Biochemist: The starting design is a nanobody against L-2-amino-thiazoline-4-carboxylic acid hydrolase from Chloroflexota.

The target sequence: MADPTPDDVTPADTTSVPPRIEDDRRPITLLQQRGIEAEVLIPFIRRLEAEMGRERAHAVAREVIEEIARQQGRHVSEALGRTDIEGFTHVKESWGGAGGDLTIQTLRQDGEQLDFNVVGCRFAEMYRRMGAEDLGFILSCQRDFSLSEGYSTDLHLERTQTIMQGAPYCDFRYRLARQTDVSEDARAAEATEANGDTPPDGKRD

The nanobody, numbered sequentially along its chain: QLQLVESGGGLVQAGGSMRLSCAASRNFDNYVMGWHRQAPGKQRELVAKIFLGLTVYADSVKGRFTISRDNTKNTVYLQMNSLKVEDTAVYYCAAEHVYYGKSYWGQGTQVTVSS

In silico complex, binder last:
């Protein structure tokens, strides 16, 4: 049984006029954020399924989510001033909040690789309770590919299964591409662009 | 909405140490917390950032300054050692939401390093 106690309803004493609009002083967890989004997005996307067919509706939703996630990944990289594995490891730590919304088993972590399994996922539990695992995969799990791409074009995710899809765990395998031949050609093509930030990106070699 | 209050600034002799504190009005786990400084006549520059356990330092302070956090007090610290006259500036605490970019700034605290 869950007992979600709201922690503070009371700054003030009560008055006879109950101004009950409490401002939102607490940060919400990522899980809470996704739940709020899901309450609107699921019925909206189900209606689009009825209007244009499942495959078309899901393709649109996927494209929107991927674009949002890519932009968020770019923002994260800019905010941290990092494009490396160490920086990204802390980003993924923020997914589970302080309360264990994800149970993660780290397998390998160094400057070139980040491998872990997610063996417990409260996001998947939430979408199952809402009858929408198929949409949960689009709205949550598929972000991961675009998020890492937005964070660094050299950071590549391979993941072949998810709890959301019914697997016993999610198999996250991140690799930071070598900065050798490919990076030199890509850098030459787009070089000369002055970045204002501390730009550790595209660092050669 | 996120309020930041700096403390700990003041006058210190070159070679000395000082610790700045920034108290946040709420948990900042999803924020990149940082210290920036602005010397007279100069543009404001990043000094250090922290996000969870990740730290980033400006080259000019690396090895001398340490940023840290105390989650139980919602506070971020900047320990400044081996201070130089060039470190004289107003130091600002800042918070930037890691996904959405919304930024909050403190009022600043003066640090003056005398020779």

How does it sit?

Structural biologist: Mostly against helices. In CDR2, Phe51, Leu52 and Leu54 gather around the target's His90, while Val98 and Tyr99 of CDR3 meet the target's Val76. All structures and effects here come from a prediction model, and real binding may differ.

Biochemist: The first round changes the binder's Phe51 to Asn. That ring rests on the target's Leu80 and His90. What happens?

Structural biologist: Predicted affinity is lower, and the variant cannot be placed reliably. A small polar amide probably cannot cover the surface that the ring does. Phe51 stays.

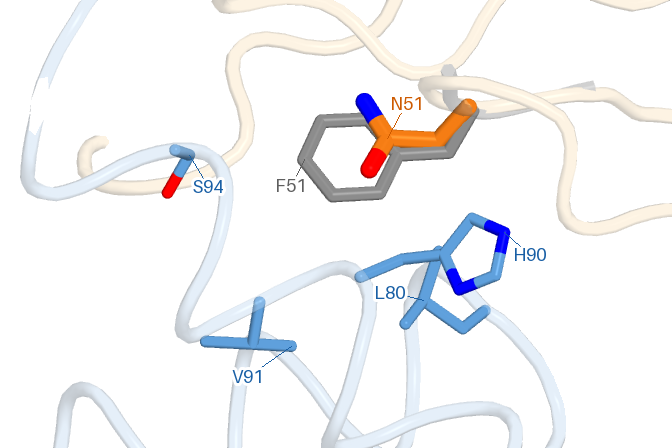
Phe51 to Asn overlaid on the earlier pose, with the old side chain gray, the new one orange, and target Leu80 and His90 blue. These views use one predicted model apiece and draw its polar contacts as dashes; the text follows the consensus of the predictions, so the two can differ.

Biochemist: What about Val98 to Leu in CDR3, where valine touches the target's Val76?

Structural biologist: Predicted binding is much stronger, making this the parent sequence for further substitutions. Leu98 reaches both Val76 and Leu80 on the target and forms a backbone hydrogen bond with Val76. The longer side chain plausibly fills this hydrophobic patch better. As the nanobody shifts, its Tyr100 gains a hydrogen bond to target Gln33, and its Tyr99 loses one to Ser94.

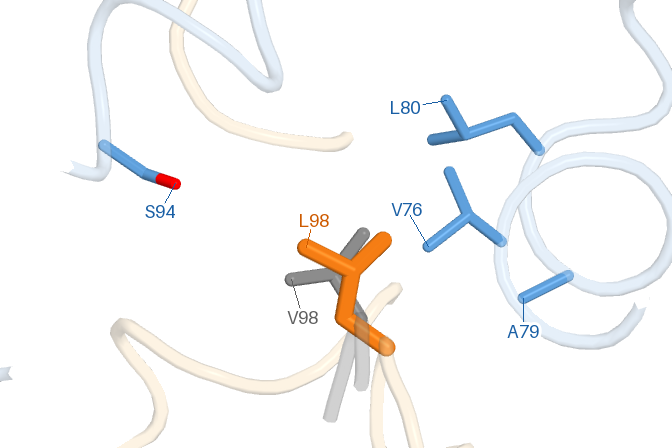
Val98 to Leu, with target Val76, Ala79 and Leu80.

Biochemist: In CDR1, Val32 lies against the target's Ala79. How does Val32 to Tyr fare?

Structural biologist: Predicted affinity decreases sharply, and no trustworthy pose emerges. My inference is that a bulky ring has too little room so close to the helix. Valine remains.

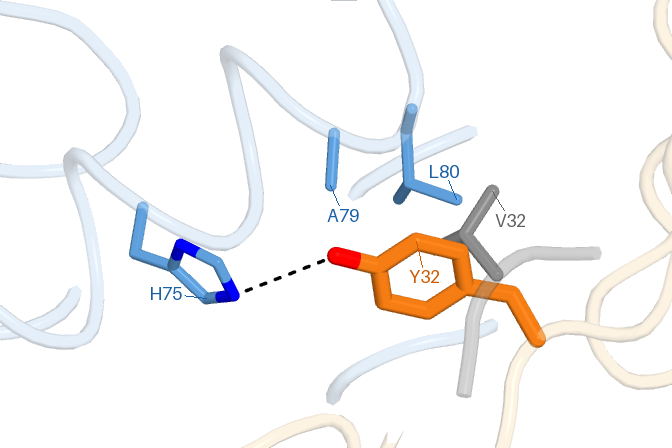
Val32 to Tyr, with target His75, Ala79 and Leu80.

Biochemist: Next come Asn30 to Glu in CDR1 and Gly53 to Ser in CDR2. The old residues only graze the target's Ile28 and His90, respectively.

Structural biologist: Together they are expected to enhance affinity, and both carry forward. Ser53 hydrogen-bonds to target His90, while Glu30 still only grazes Ile28. Elsewhere, the binder's Tyr99 picks up a hydrogen bond to Trp95, and its Asn27 leaves target Pro27. The new hydroxyl may help, but this round cannot separate the two substitutions.

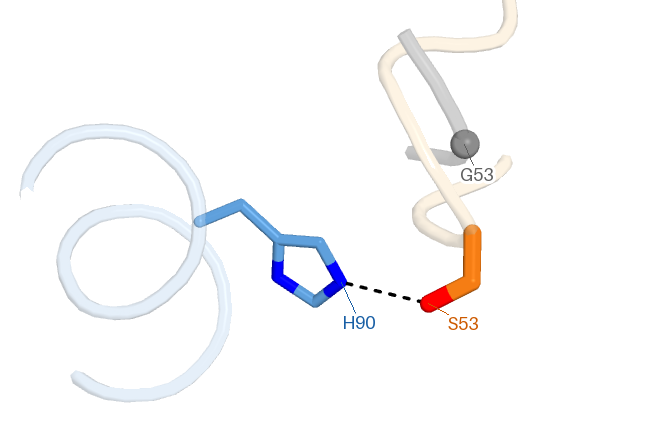
Gly53 to Ser, beside target His90.

Biochemist: CDR3's Tyr99 contacts the target's Gln72, Val76 and Leu147, besides that bond to Trp95. What does Tyr99 to Phe do?

Structural biologist: Predicted binding is weaker, so tyrosine stays. Phe99 settles against target Val76 and Val91 in a shifted pose, and the binder's Glu96 and His97 gain hydrogen bonds to target His75. These apparently do not make up for losing the hydroxyl, whose bond may orient the ring.

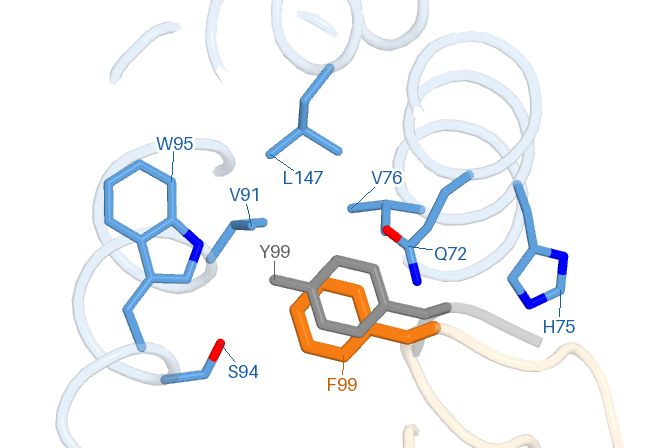
Tyr99 to Phe, with target Gln72, Val76, Val91 and Trp95.

Biochemist: Back in CDR2, Phe51 still sits on target Leu80 and His90. And Phe51 to Leu?

Structural biologist: That is expected to reduce affinity greatly. Leucine touches the same two residues, but the nanobody moves. Its Leu54 loses target Leu80 and Arg82, and its Leu98 loses Leu80, although Tyr99 regains the bond to Ser94. The broad, flat ring seems to support the neighbouring packing in a way that hydrophobicity alone cannot.

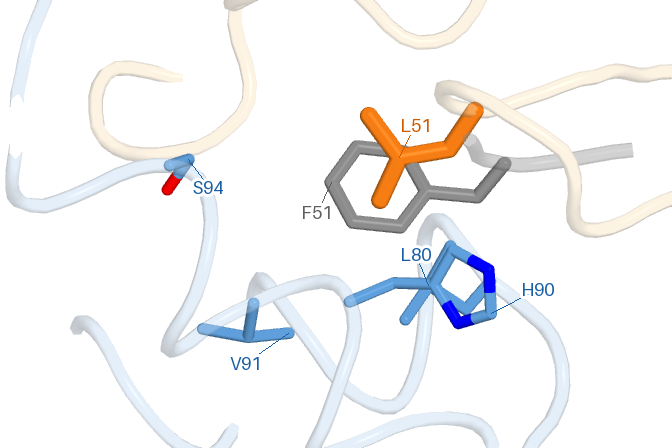
Phe51 to Leu, with target Leu80, His90 and Val91.

Biochemist: Leu54 in CDR2 nestles among the target's Leu80, Arg82, Glu86 and His90. What follows from Leu54 to Asp?

Structural biologist: Predicted affinity is far lower. Asp54 forms a salt bridge with Arg82, but lies near the negative Glu86 and gives up the other packing. The pose shifts, adding contacts at target His75 while losing others, including the binder's Ser53 bond to His90. Lost nonpolar contact and charge repulsion probably outweigh the salt bridge.

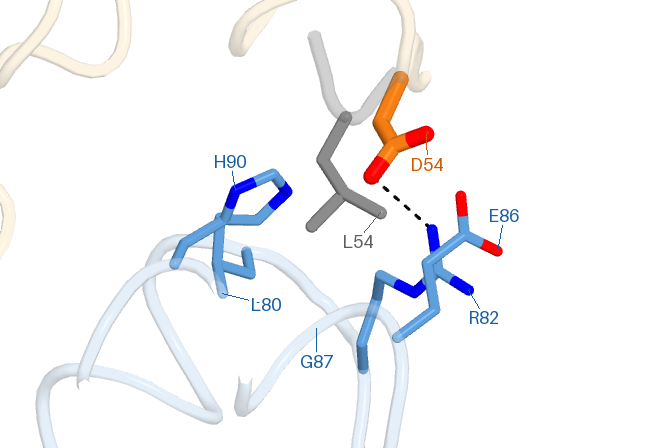
Leu54 to Asp, with target Leu80, Arg82, Glu86 and His90.

Biochemist: This round pairs Lys49 to Ile in CDR2 with Leu98 to Val in CDR3. The lysine hydrogen-bonds to the target's Ala79 backbone and touches Leu80; the leucine contacts target Val76, Leu80 and Val91.

Structural biologist: Predicted binding is much weaker, and neither is kept. Ile49 still touches Leu80 but cannot make the hydrogen bond, and Val98 reaches only Val76 as the nanobody repositions. The earlier comparison at position 98 suggests that valine accounts for some of the loss, leaving isoleucine's share uncertain.

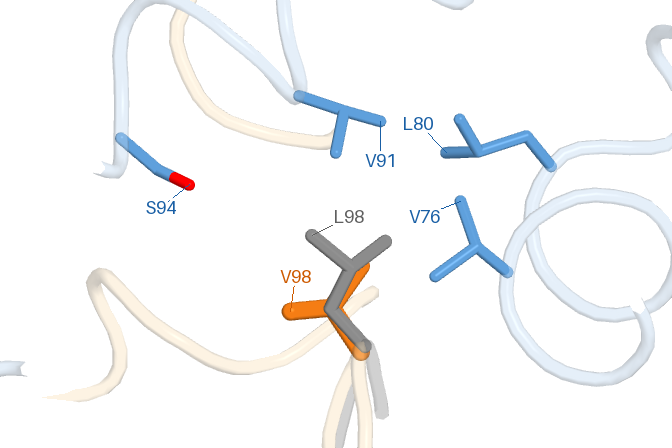
Leu98 to Val, with target Val76, Leu80 and Val91.

Biochemist: How about Ser53 to Asp in CDR2 with Gly101 to Pro in CDR3? Serine bonds to target His90, and glycine has no consistent partner.

Structural biologist: Predicted affinity increases, and both enter the parent sequence. Asp53 only brushes target His90, and Pro101 only brushes target His75. However, the binder's Glu96 now packs against His75, and its His97 and Tyr100 make backbone hydrogen bonds to that residue, while Tyr99 leaves target Gln72. Proline may stiffen CDR3 in a suitable shape, though neither substitution is assessed alone.

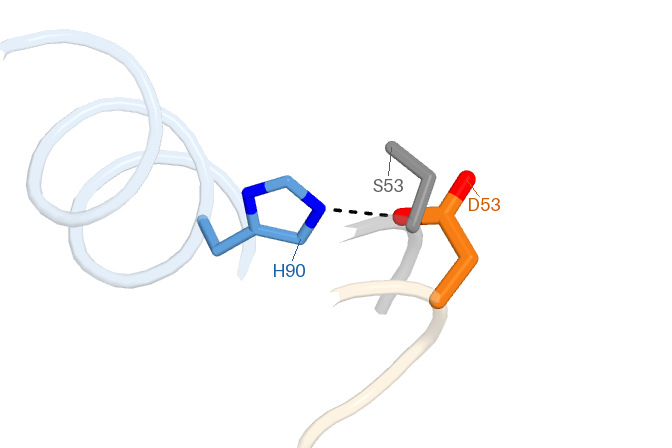
Ser53 to Asp, beside target His90.

Biochemist: Now take Arg26 to Lys in CDR1 and Leu54 to Tyr in CDR2. Arginine skims the target's Asp23, Arg25 and Pro27; leucine contacts its Leu80, Arg82, Glu86, Gly87 and His90.

Structural biologist: The pair is expected to reduce affinity substantially and is dropped. Lys26 skims target Asp24. Tyr54 hydrogen-bonds to Arg82 but loses Glu86 and Gly87, and in the altered pose the binder's Val56 leaves Arg82. Tyrosine may fit that hollow poorly, but I cannot exclude a cost from lysine.

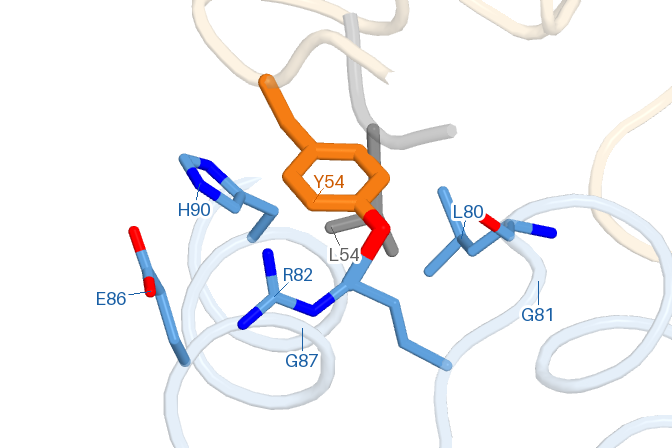
Leu54 to Tyr, with target Arg82, Glu86, Gly87 and His90.

Biochemist: What of the binder's Lys49 to Ala with Pro101 to Asp? Lysine now bonds to the backbone of target Glu78 and Ala79, and proline lightly touches His75.

Structural biologist: Predicted affinity decreases steeply, so the parent sequence stands. Ala49 has no lasting contact, Asp101 stays at the fringe of His75, and the binder's Leu52 loses target His90. Removing lysine's bonds near the helix end could be responsible, as could freeing the loop from proline's constraint.

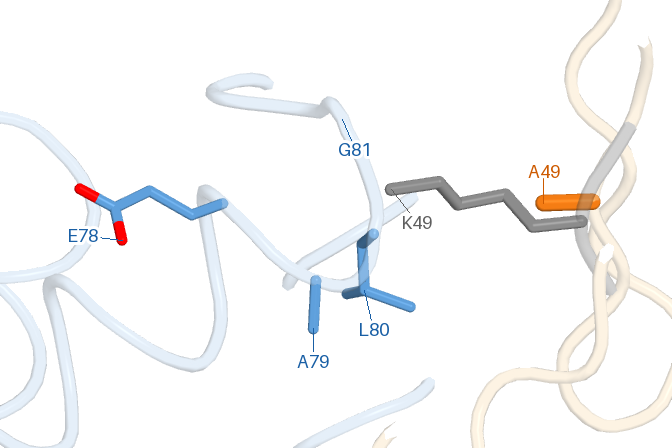
Lys49 to Ala, with target Glu78, Ala79 and Leu80.

Biochemist: Glu30 in CDR1 now leans on the target's Pro27. What does Glu30 to Asn give?

Structural biologist: Predicted affinity is essentially unchanged, and glutamate stays. Asn30 makes only glancing contact with target Ile28, suggesting that the Pro27 contact is worth little.

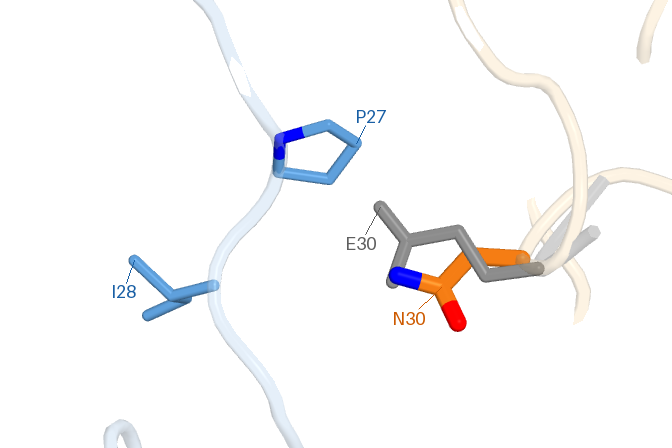
Glu30 to Asn, with target Pro27 and Ile28.

Biochemist: And Glu30 to Asp, starting from the same contact with target Pro27?

Structural biologist: Predicted binding is again about the same, so nothing is replaced. The shorter acid has no stable contact, consistent with a tolerant position at the rim.

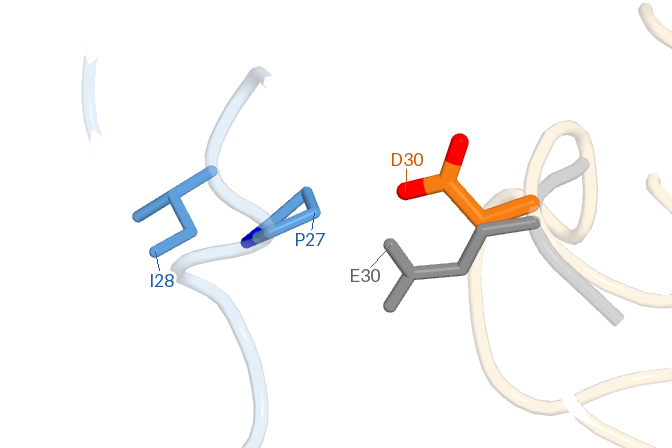
Glu30 to Asp, with target Pro27 and Ile28.

Biochemist: Consider the binder's Asp53 to Pro with Leu98 to Asp. The aspartate hardly meets target His90, while the leucine rests on Val76 and Leu80.

Structural biologist: Predicted affinity is much lower, with no dependable pose to inspect. Placing a charge against that hydrophobic patch is probably costly, though proline could also distort CDR2. Neither carries forward.

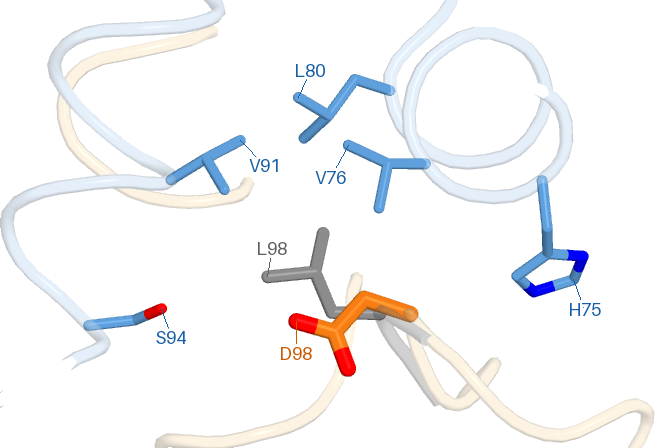
Leu98 to Asp overlaid on the earlier pose, with target Val76, Leu80 and Val91.

Biochemist: What happens with Phe51 to Thr, replacing the CDR2 ring on target Leu80 and His90?

Structural biologist: Predicted binding is far weaker, and the placement is too uncertain to read contacts from. Like asparagine and leucine, threonine presumably lacks the broad aromatic face that suits this spot.

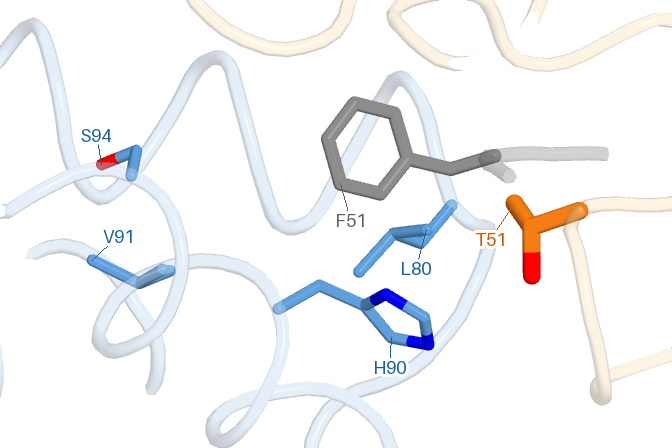
Phe51 to Thr, with target Leu80, His90 and Val91.

Biochemist: Which design comes out best overall?

Structural biologist: The one carrying Glu30, Asp53, Leu98 and Pro101. Its predicted affinity is far higher than the starting design's, and its interface is modelled with confidence.

Its sequence: QLQLVESGGGLVQAGGSMRLSCAASRNFDEYVMGWHRQAPGKQRELVAKIFLDLTVYADSVKGRFTISRDNTKNTVYLQMNSLKVEDTAVYYCAAEHLYYPKSYWGQGTQVTVSS

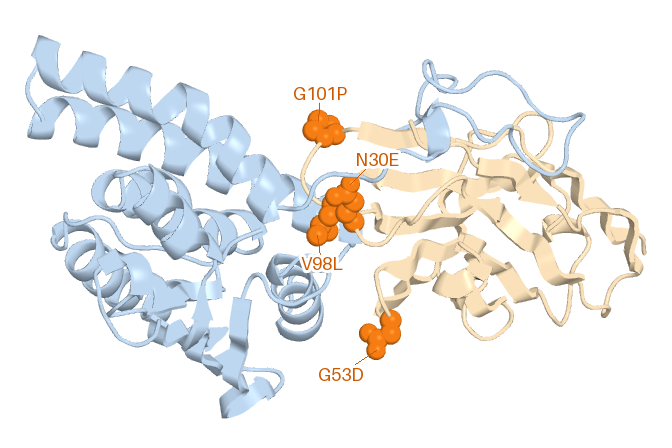
The whole final complex, with the target pale blue, the binder pale orange, and side chains that differ from the start as orange spheres.

Biochemist: So what does this target want from a binder?

Structural biologist: The predictions favor closely fitted hydrophobic side chains over the target's Val76, Leu80 and His90: an aromatic Phe51, with leucines at binder positions 54 and 98. Around these, they favor hydrogen bonds from Tyr99 to target Ser94 and Trp95. They also support Lys49 reaching the target's backbone at Glu78 and Ala79, and Asp53 with Pro101, which accompany CDR3 backbone bonds to target His75, although that evidence comes from paired substitutions.

Binder position 30 accepts Glu, Asn or Asp about equally. The predictions argue against a bulky ring at 32, smaller nonaromatic residues at 51, removing the hydroxyl at 99 and shortening Leu98. They also disfavor an acid at 54, even with a salt bridge on offer, and probably tyrosine at 54 or an acid at 98.